Reading a Nanobody Interface, Change by Change

The target is a DUF2267 domain-containing protein from Rubrobacteraceae: MQYEEFIDRVQQRAGLDSFSEAEETTQAVLTTLGEYLVGGEGLDLASQLPQGLAEHLRREPPDRPMIYSFPDFLQEIGEREGVNTDEASAHAHAVVSVLQEAVSEGEMDDVRRQFPSEFDPLFD

The starting binder is a nanobody, numbered sequentially along its chain: QVQLVESGGGLVQAGGSLRLSCAASGITSRIRVVAWYRQDPGKQRALVARIYRSGSTEYDDSVKGRFTISRDNAKNTVHLQMNSLKPEDTAVYYCNARLFLEREDYWGQGTQVTVSS

Predicted starting complex, target first:
């Protein structure tokens, strides 16, 4: 899936007013997702995405805090893109739904296994 | 260098009003969240009010209906309108901001609010 198609699908599913807003939402979600992934899983996922998306999954900040709960995960996304947690929840679901269409089923299964069951709504 | 400058603090009688302002400078990326925190002596800073880029707001229960946070995009400022002030509202109030994708929060120096009975 090409960069522009990924962003277009996010824009439509999240109900965002512009391509630029969908880019920012996508960046916030993928950056937060990548911080949660360990063991090189972020790099494996990034290998199946175009450059403008892949770079958000390659970050490893030196003093990353642990994200322990699904509400905290959504709150972090919202703080990064500037929306409340309810809006962030809808945006995260939209981005992950497009991600599941863009990457292999095996890779998405590996990603899902790193999250406790309270995160299941993110992948549905 | 991002700098936040608070103003509008001072001494006021109970039942009175104050308007706090937070002006941001040195901004090279977009401000996503601005908040007001308060600090009582010997305590951790506590959230008072928050405003998101989307326009959504959140308030501590103790200030709902009395305080209003708002943005002035033309002046790149955020305000906290504090009405029906009580002695319990006495604290140092801090402006806090978060920029797009940054992990780091920025803090002002704080402004004293003192509510006398």
């Amino acid at each position: 899936m090409q960069y522009e198609e990924f962003i277009d699908r996010v824009q439509q599913r999240a109900g965002l007013d512009s391509f630029s807003e969908a880019e920012e939402t996508t960046q916030a979600v993928l950056t937060t997702l990548g911080e949660y992934l360990v063991g090189g899983e972020g790099l494996d996922l990034a290998s199946q995405l175009p450059q403008g998306l892949a770079e958000h999954l390659r970050r490893e900040p030196p003093d990353r805090p642990m994200i322990y709960s699904f509400p905290d995960f959504l709150q972090e996304i919202g703080e990064r893109e500037g929306v409340n947690t309810d809006e962030a929840s809808a945006h995260a679901h939209a981005v992950v739904s497009v991600l599941q269409e863009a990457v292999s089923e095996g890779e998405m299964d590996d990603v899902r296994r790193q999250f406790p069951s309270e995160f299941d709504p993110l992948f549905d | 260098q991002v700098q936040l400058v608070e103003s509008g603090g001072g001494l006021v009688q109970a039942g009175g009003s104050l308007r706090l302002s937070c002006a941001a400078s040195g901004i090279t990326s977009r401000i996503r969240v601005v908040a007001w925190y308060r600090q009582d002596p010997g305590k951790q800073r506590a959230l008072v009010a928050r405003i998101y880029r989307s326009g959504s707001t959140e308030y501590d229960d103790s200030v709902k209906g009395r305080f209003t946070i708002s943005r002035d995009n033309a002046k790149n400022t955020v305000h906290l309108q504090m009405n029906s002030l009580k002695p319990e509202d006495t604290a140092v109030y801090y402006c806090n901001a978060r920029l797009f994708l940054e992990r780091e929060d920025y803090w002002g120096q704080g402004t004293q609010v003192t509510v006398s009975s």

The site is rich in glutamate. Target helices supply E24, Q27, A28, T31, E35, E76, E79, R80, E81 and E87, while loops add M66, Y68 and the stretch G82, V83, N84. Nothing here is measured: every structure and outcome is a prediction. Each trial changes the template, meaning the best binder so far, and is judged against it.

Binder F100, in CDR3, rests against target E24 and Q27. How does F100→N look for binding?

Result: Unremarkable, with predicted binding about unchanged, so the template stays. N100 only grazes target R80, and binder R32 and L101 lose contacts. A new salt bridge from binder E102 to target R59, and binder R103 settling against target E76, may compensate.

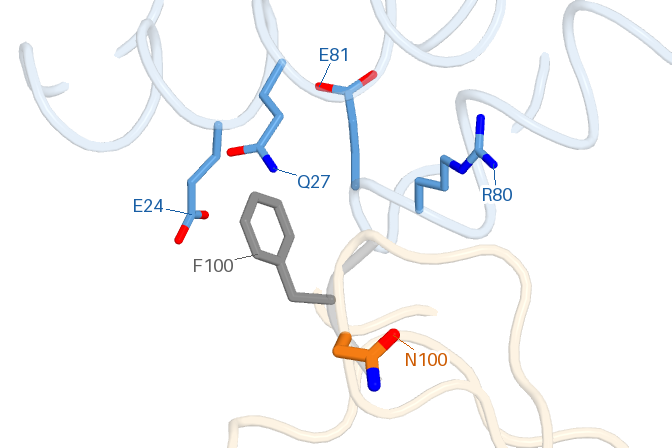
F100→N near target E24, Q27 and R80, with the old side chain gray, the new one orange and target residues blue. In every panel, a dashed line is a polar contact in that particular model; the text counts only contacts that most of the models share.

In CDR2, binder S54 bonds backbone to backbone with target G82, touches V83 and hydrogen-bonds to E87. Does S54→I make a better binder?

Result: No, a far poorer one is predicted, with no reliable placement on the target. Isoleucine lacks the hydroxyl for E87 and probably crowds this close approach.

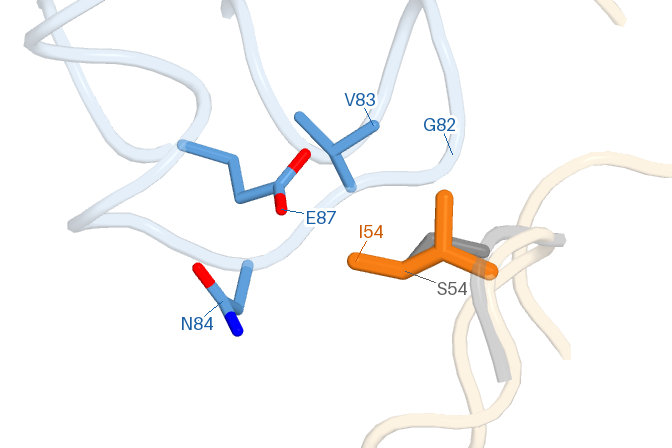
S54→I beside target G82, V83 and E87.

Binder Y52, also in CDR2, lies across target G82, V83 and N84. What happens if we go with Y52→R?

Result: Predicted binding gets much weaker, and no convincing complex forms. Positive charge might suit an acidic site, but this patch is uncharged and probably prefers a flat ring.

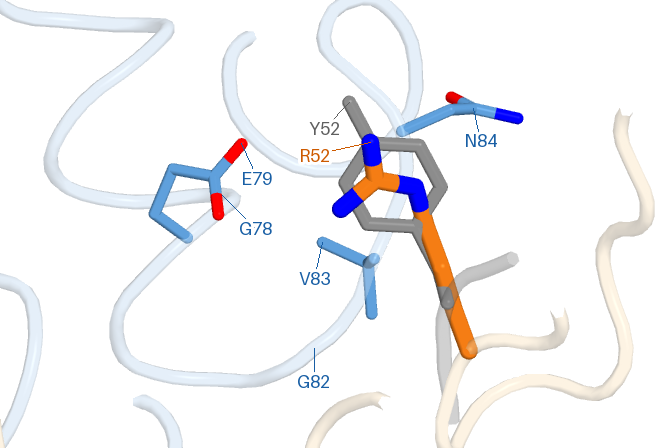
Y52→R beside target G82, V83 and N84.

What would you expect from Y52→H, which offers that same target loop a different ring?

Result: It probably weakens binding greatly, leaving the binder's position uncertain. Histidine is smaller and more polar, and may cover too little of the loop.

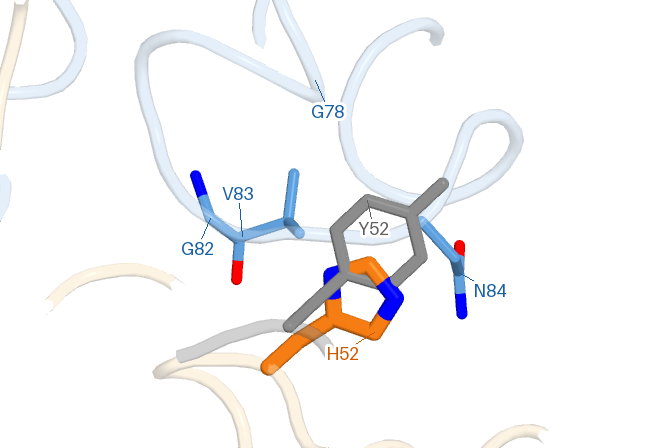
Y52→H with target G82, V83 and N84.

Suppose we apply Y52→M, replacing the ring over target G82 to N84 with a flexible hydrophobic chain. What then?

Result: Expect much weaker binding, again without a dependable docked structure. Together, these replacements suggest that tyrosine's broad, rigid shape matters. The template keeps Y52.

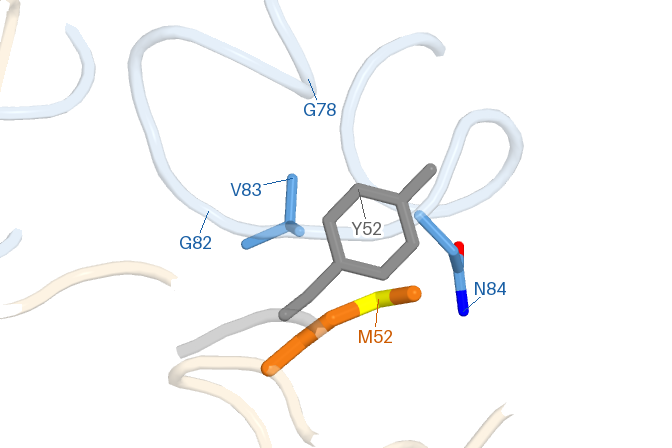
Y52→M near target G82, V83 and N84.

Binder T57, in CDR2, has no lasting contact with the target. True or false: the T57→I variant binds less tightly than the template.

Result: False; it is predicted to bind more tightly and becomes the template. I57 also stays clear of the target, but binder R50 gains a salt bridge to target E79. Isoleucine suits β-strands and may steady this one, an indirect effect the contacts cannot establish.

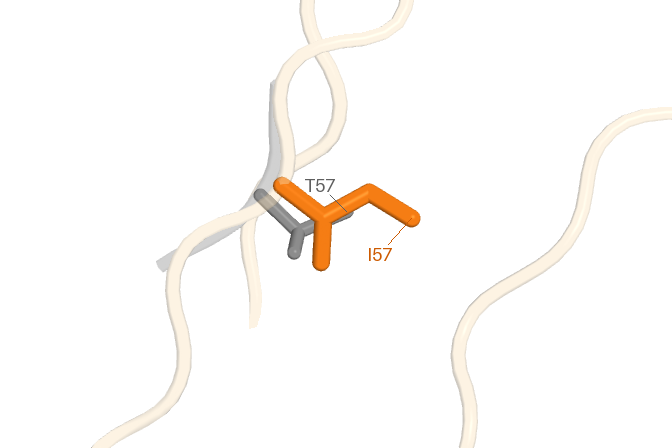
T57→I, with no target residue near enough to draw.

In this template, binder R103 of CDR3 forms a salt bridge with target E35 and leans on M66, though it sits near the like-charged R80. How does R103→S look?

Result: Very poor; predicted binding deteriorates sharply and no clear arrangement emerges. Serine has neither the reach nor the charge for E35, which probably outweighs any relief from repulsion.

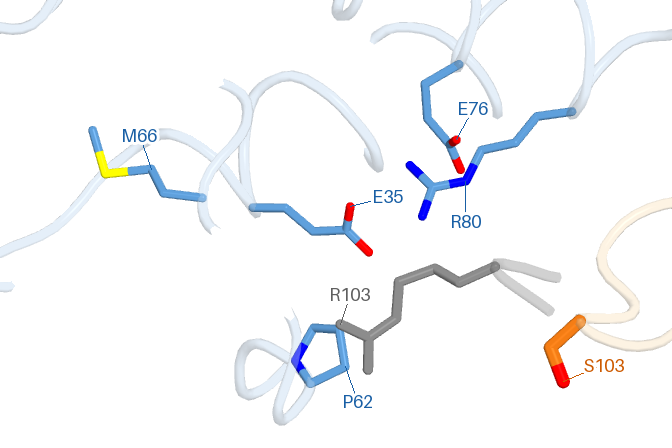
R103→S among target E35, M66 and R80.

Binder S54 meets target G82, V83 and E87, while binder R98, in CDR3, pairs with target E76 and E79. Is S54→W + R98→Y an improvement?

Result: No, it is predicted to be far poorer, with no credible fit. Tryptophan may be too bulky, and tyrosine cannot form salt bridges, but we cannot divide the blame.

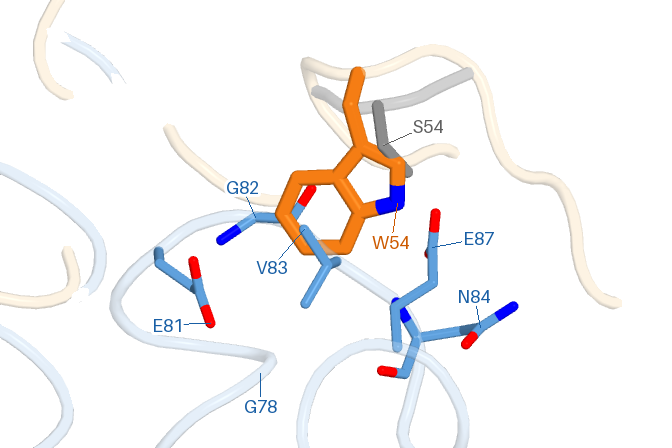
S54→W, laid onto the template's pose, near target G82, V83 and E87.

Binder R32, in CDR1, pairs with target E24 and lies against E81 and G82. Binder S56, in CDR2, hydrogen-bonds to target N84 and E87. What happens with R32→W + S56→L?

Result: Modelled binding gets much weaker, and the binder finds no well-defined seat. Both changes put hydrophobic bulk where polar bonds were, so either could be responsible.

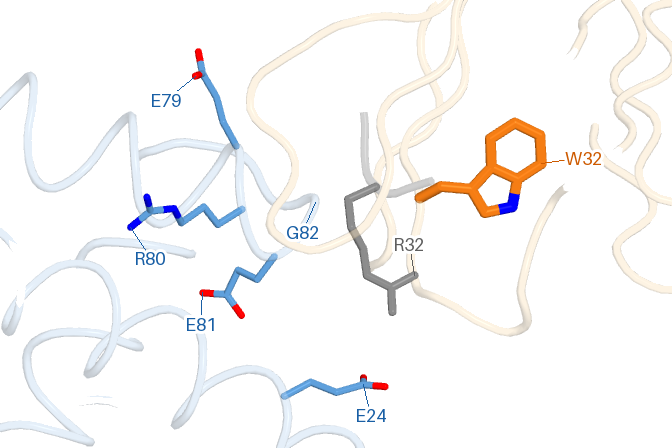
R32→W near target E24, E81 and G82.

Neither E104 nor D105, in the binder's CDR3, touches the target consistently. What would you expect E104→P + D105→S to do?

Result: It probably strengthens binding, and both changes enter the template. Neither new residue makes a steady contact, and binder R53 even loses its salt bridge to target E21. Shedding negative charge may ease approach to an acidic surface, and proline may stiffen the loop; their shares are unknown.

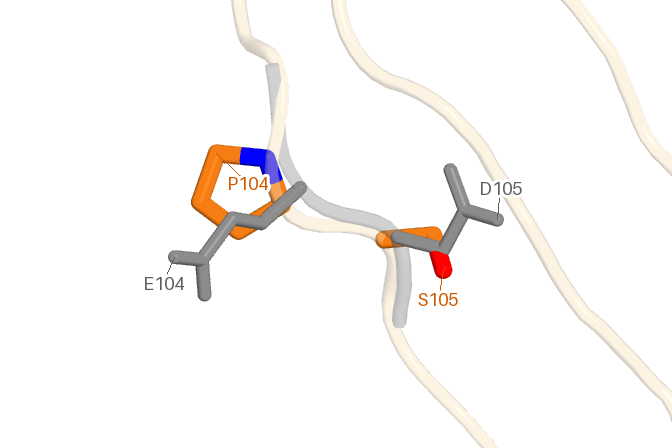
E104→P + D105→S, with no target residue close enough to show.

Return to binder S54, with its bonds to target G82 and E87. What if we apply S54→T?

Result: Expect weaker binding, so serine stays. T54 keeps only the contact with target V83, and binder S56 loses its bond to E87. Binder R30 and R53 pick up salt bridges to target E24 and E21, evidently without making up the loss. Even an added methyl seems to crowd this spot, consistent with the isoleucine result.

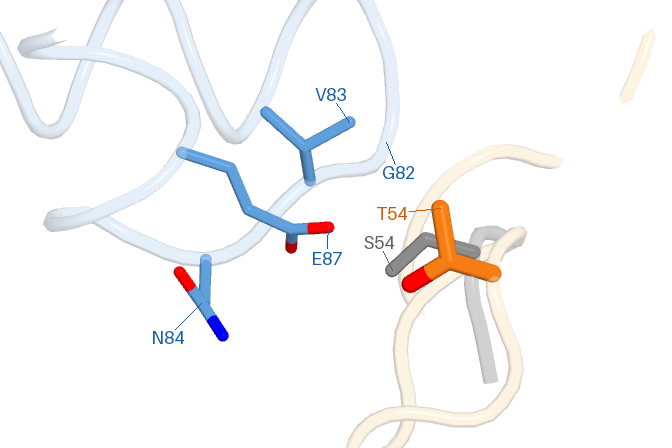
S54→T beside target G82, V83 and E87.

Binder R53, in CDR2, hydrogen-bonds to the backbone of target E81 and G82 and nestles against G82. True or false: R53→K binds less tightly than the template.

Result: False; tighter binding is predicted, and the template takes K53. Lysine keeps the G82 contacts and the positive charge but drops the E81 bond. The contacts do not explain the gain.

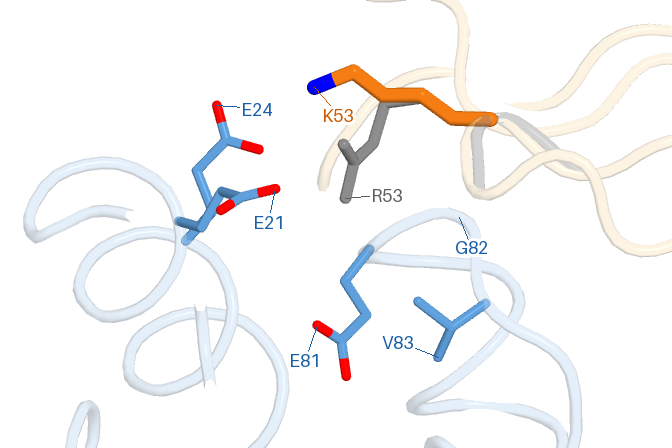
R53→K near target E21, E24, E81 and G82.

Binder L101, in CDR3, sits against target Q27 and A28 while its backbone bonds to R80, and binder R32 still pairs with target E24. How does R32→Q + L101→Y look?

Result: Very poor; computed binding falls steeply. Q32 touches only target G82, and Y101 lies against Q27 and T31 without the R80 bonds. Lost charge, a backbone displaced by the larger ring, or both could account for it.

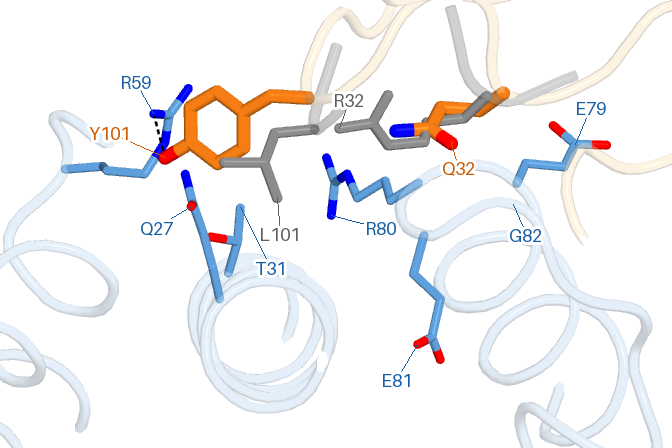
R32→Q + L101→Y with target Q27, T31, R80 and G82.

Now take R32→E alone, reversing the binder charge that faces target E24. Is this a better binder?

Result: No, it is predicted to be far poorer. E32 still touches target E81 and G82, but its salt bridge is gone, as is that from binder R50 to target E79. Binder R30 takes up E24 and K53 bonds to the E81 backbone, to little avail. The surrounding glutamates probably repel the new acid.

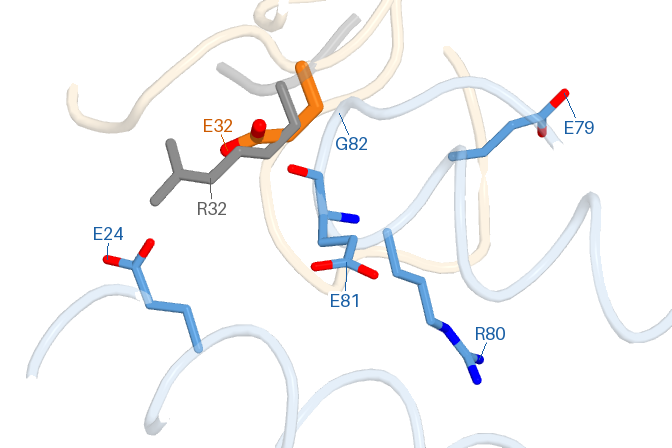
R32→E among target E24, E79 and E81.

Binder R103 now pairs with target E35 and hydrogen-bonds to Y68. What happens if we choose R103→N?

Result: Predicted binding gets weaker. N103 merely brushes target E76 and R80, and binder L101 trades a hydrogen bond to R80 for simple contact. Like serine, asparagine seems to lack the length and charge that E35 calls for.

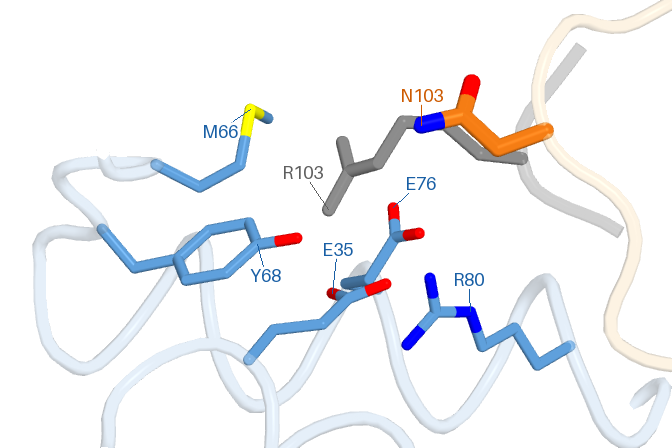
R103→N near target E35, Y68, E76 and R80.

Binder K53 rests on target G82 and bonds to its backbone. What would you expect of K53→L?

Result: It probably weakens binding greatly. Yet L53 keeps the same contacts, and binder R32 gains a bond to the backbone of target E81, so contacts alone give no explanation. Since lysine and arginine both fare better, positive charge near the target's glutamates probably counts even without a salt bridge.

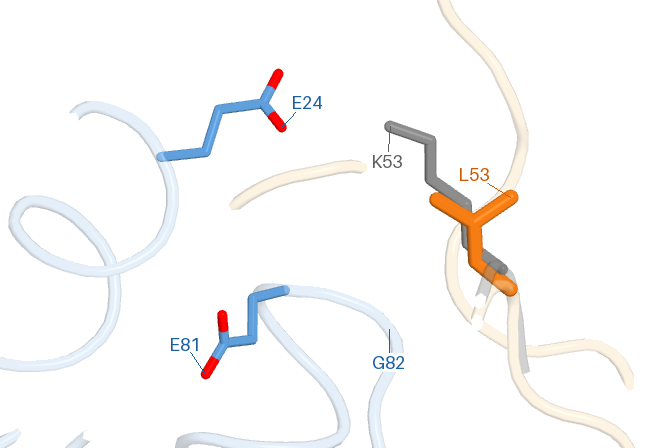
K53→L near target E24, E81 and G82.

Binder F100 still lies against target E24 and Q27. What should we expect if F100→N is applied to the present template?

Result: Expect much weaker binding. N100 makes no lasting contact, binder S54 loses its bond to target E87, and binder L101 loses its backbone pairing with target R80. The compensating contacts seen earlier do not appear, which may be why the same change is costly here. An outcome can depend on the rest of the binder.

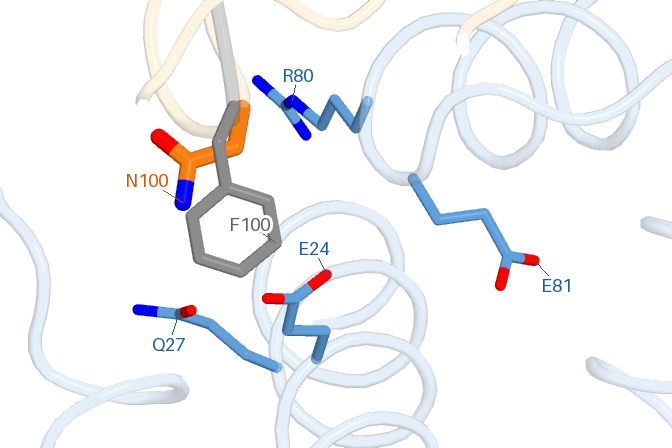
F100→N on the later template, near target E24, Q27 and R80.

Binder V33, in CDR1, touches target E79, and binder S56 bonds to target N84 and E87. True or false: V33→D + S56→H binds less tightly than the template.

Result: True, far less tightly by prediction, with no trustworthy binding geometry. Aspartate would face a like charge at E79, and histidine may not fit where serine does; neither effect is isolated.

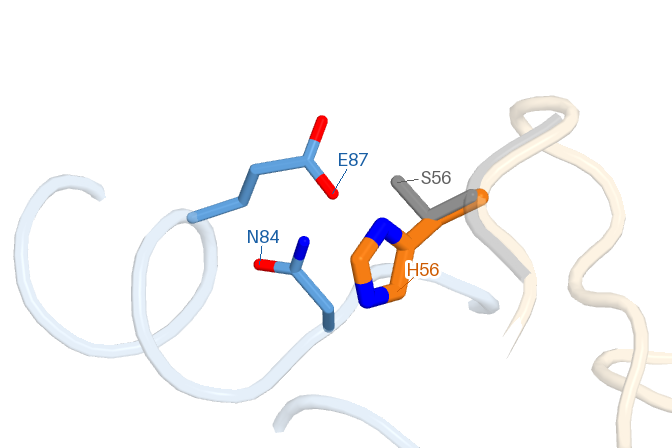
S56→H, laid onto the template's pose, beside target N84 and E87.

The best design carries T57→I, E104→P + D105→S and R53→K, and is predicted to bind far better than the start, with a confidently modelled interface: QVQLVESGGGLVQAGGSLRLSCAASGITSRIRVVAWYRQDPGKQRALVARIYKSGSIEYDDSVKGRFTISRDNAKNTVHLQMNSLKPEDTAVYYCNARLFLERPSYWGQGTQVTVSS

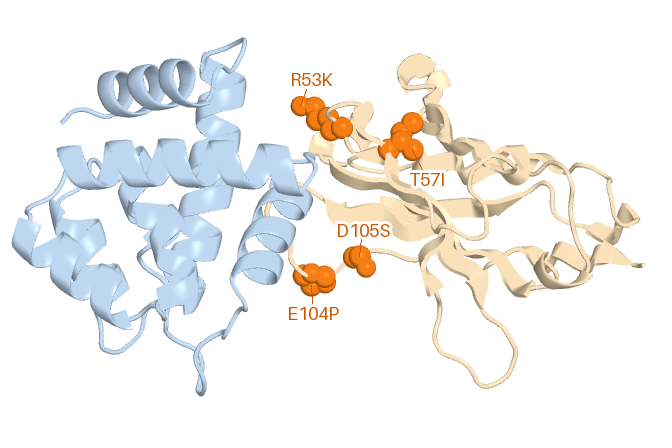
The final complex, target pale blue and binder pale orange, with side chains that differ from the start as orange spheres.

What, then, does this target want? The predictions favor positive binder side chains facing its glutamates: R32 at E24, R50 and R98 at E79, R98 also at E76, and R103 at E35, with lysine preferred at binder position 53. Along the target loop from G82 to N84, they favor binder Y52's broad ring and a small serine at 54, which joins S56 in bonding to target E87. Hydrophobic binder residues complete the interface: V33 against E79, and F100 and L101 around Q27, with L101's backbone bonded to R80.

The predictions also reward changes outside direct contact, namely isoleucine at binder position 57 and the joint replacement of the acids at 104 and 105. They argue against an acid at 32, extra bulk at 54, neutral residues at 53 or 103, and giving up the rings of Y52 or, in the improved binder, F100.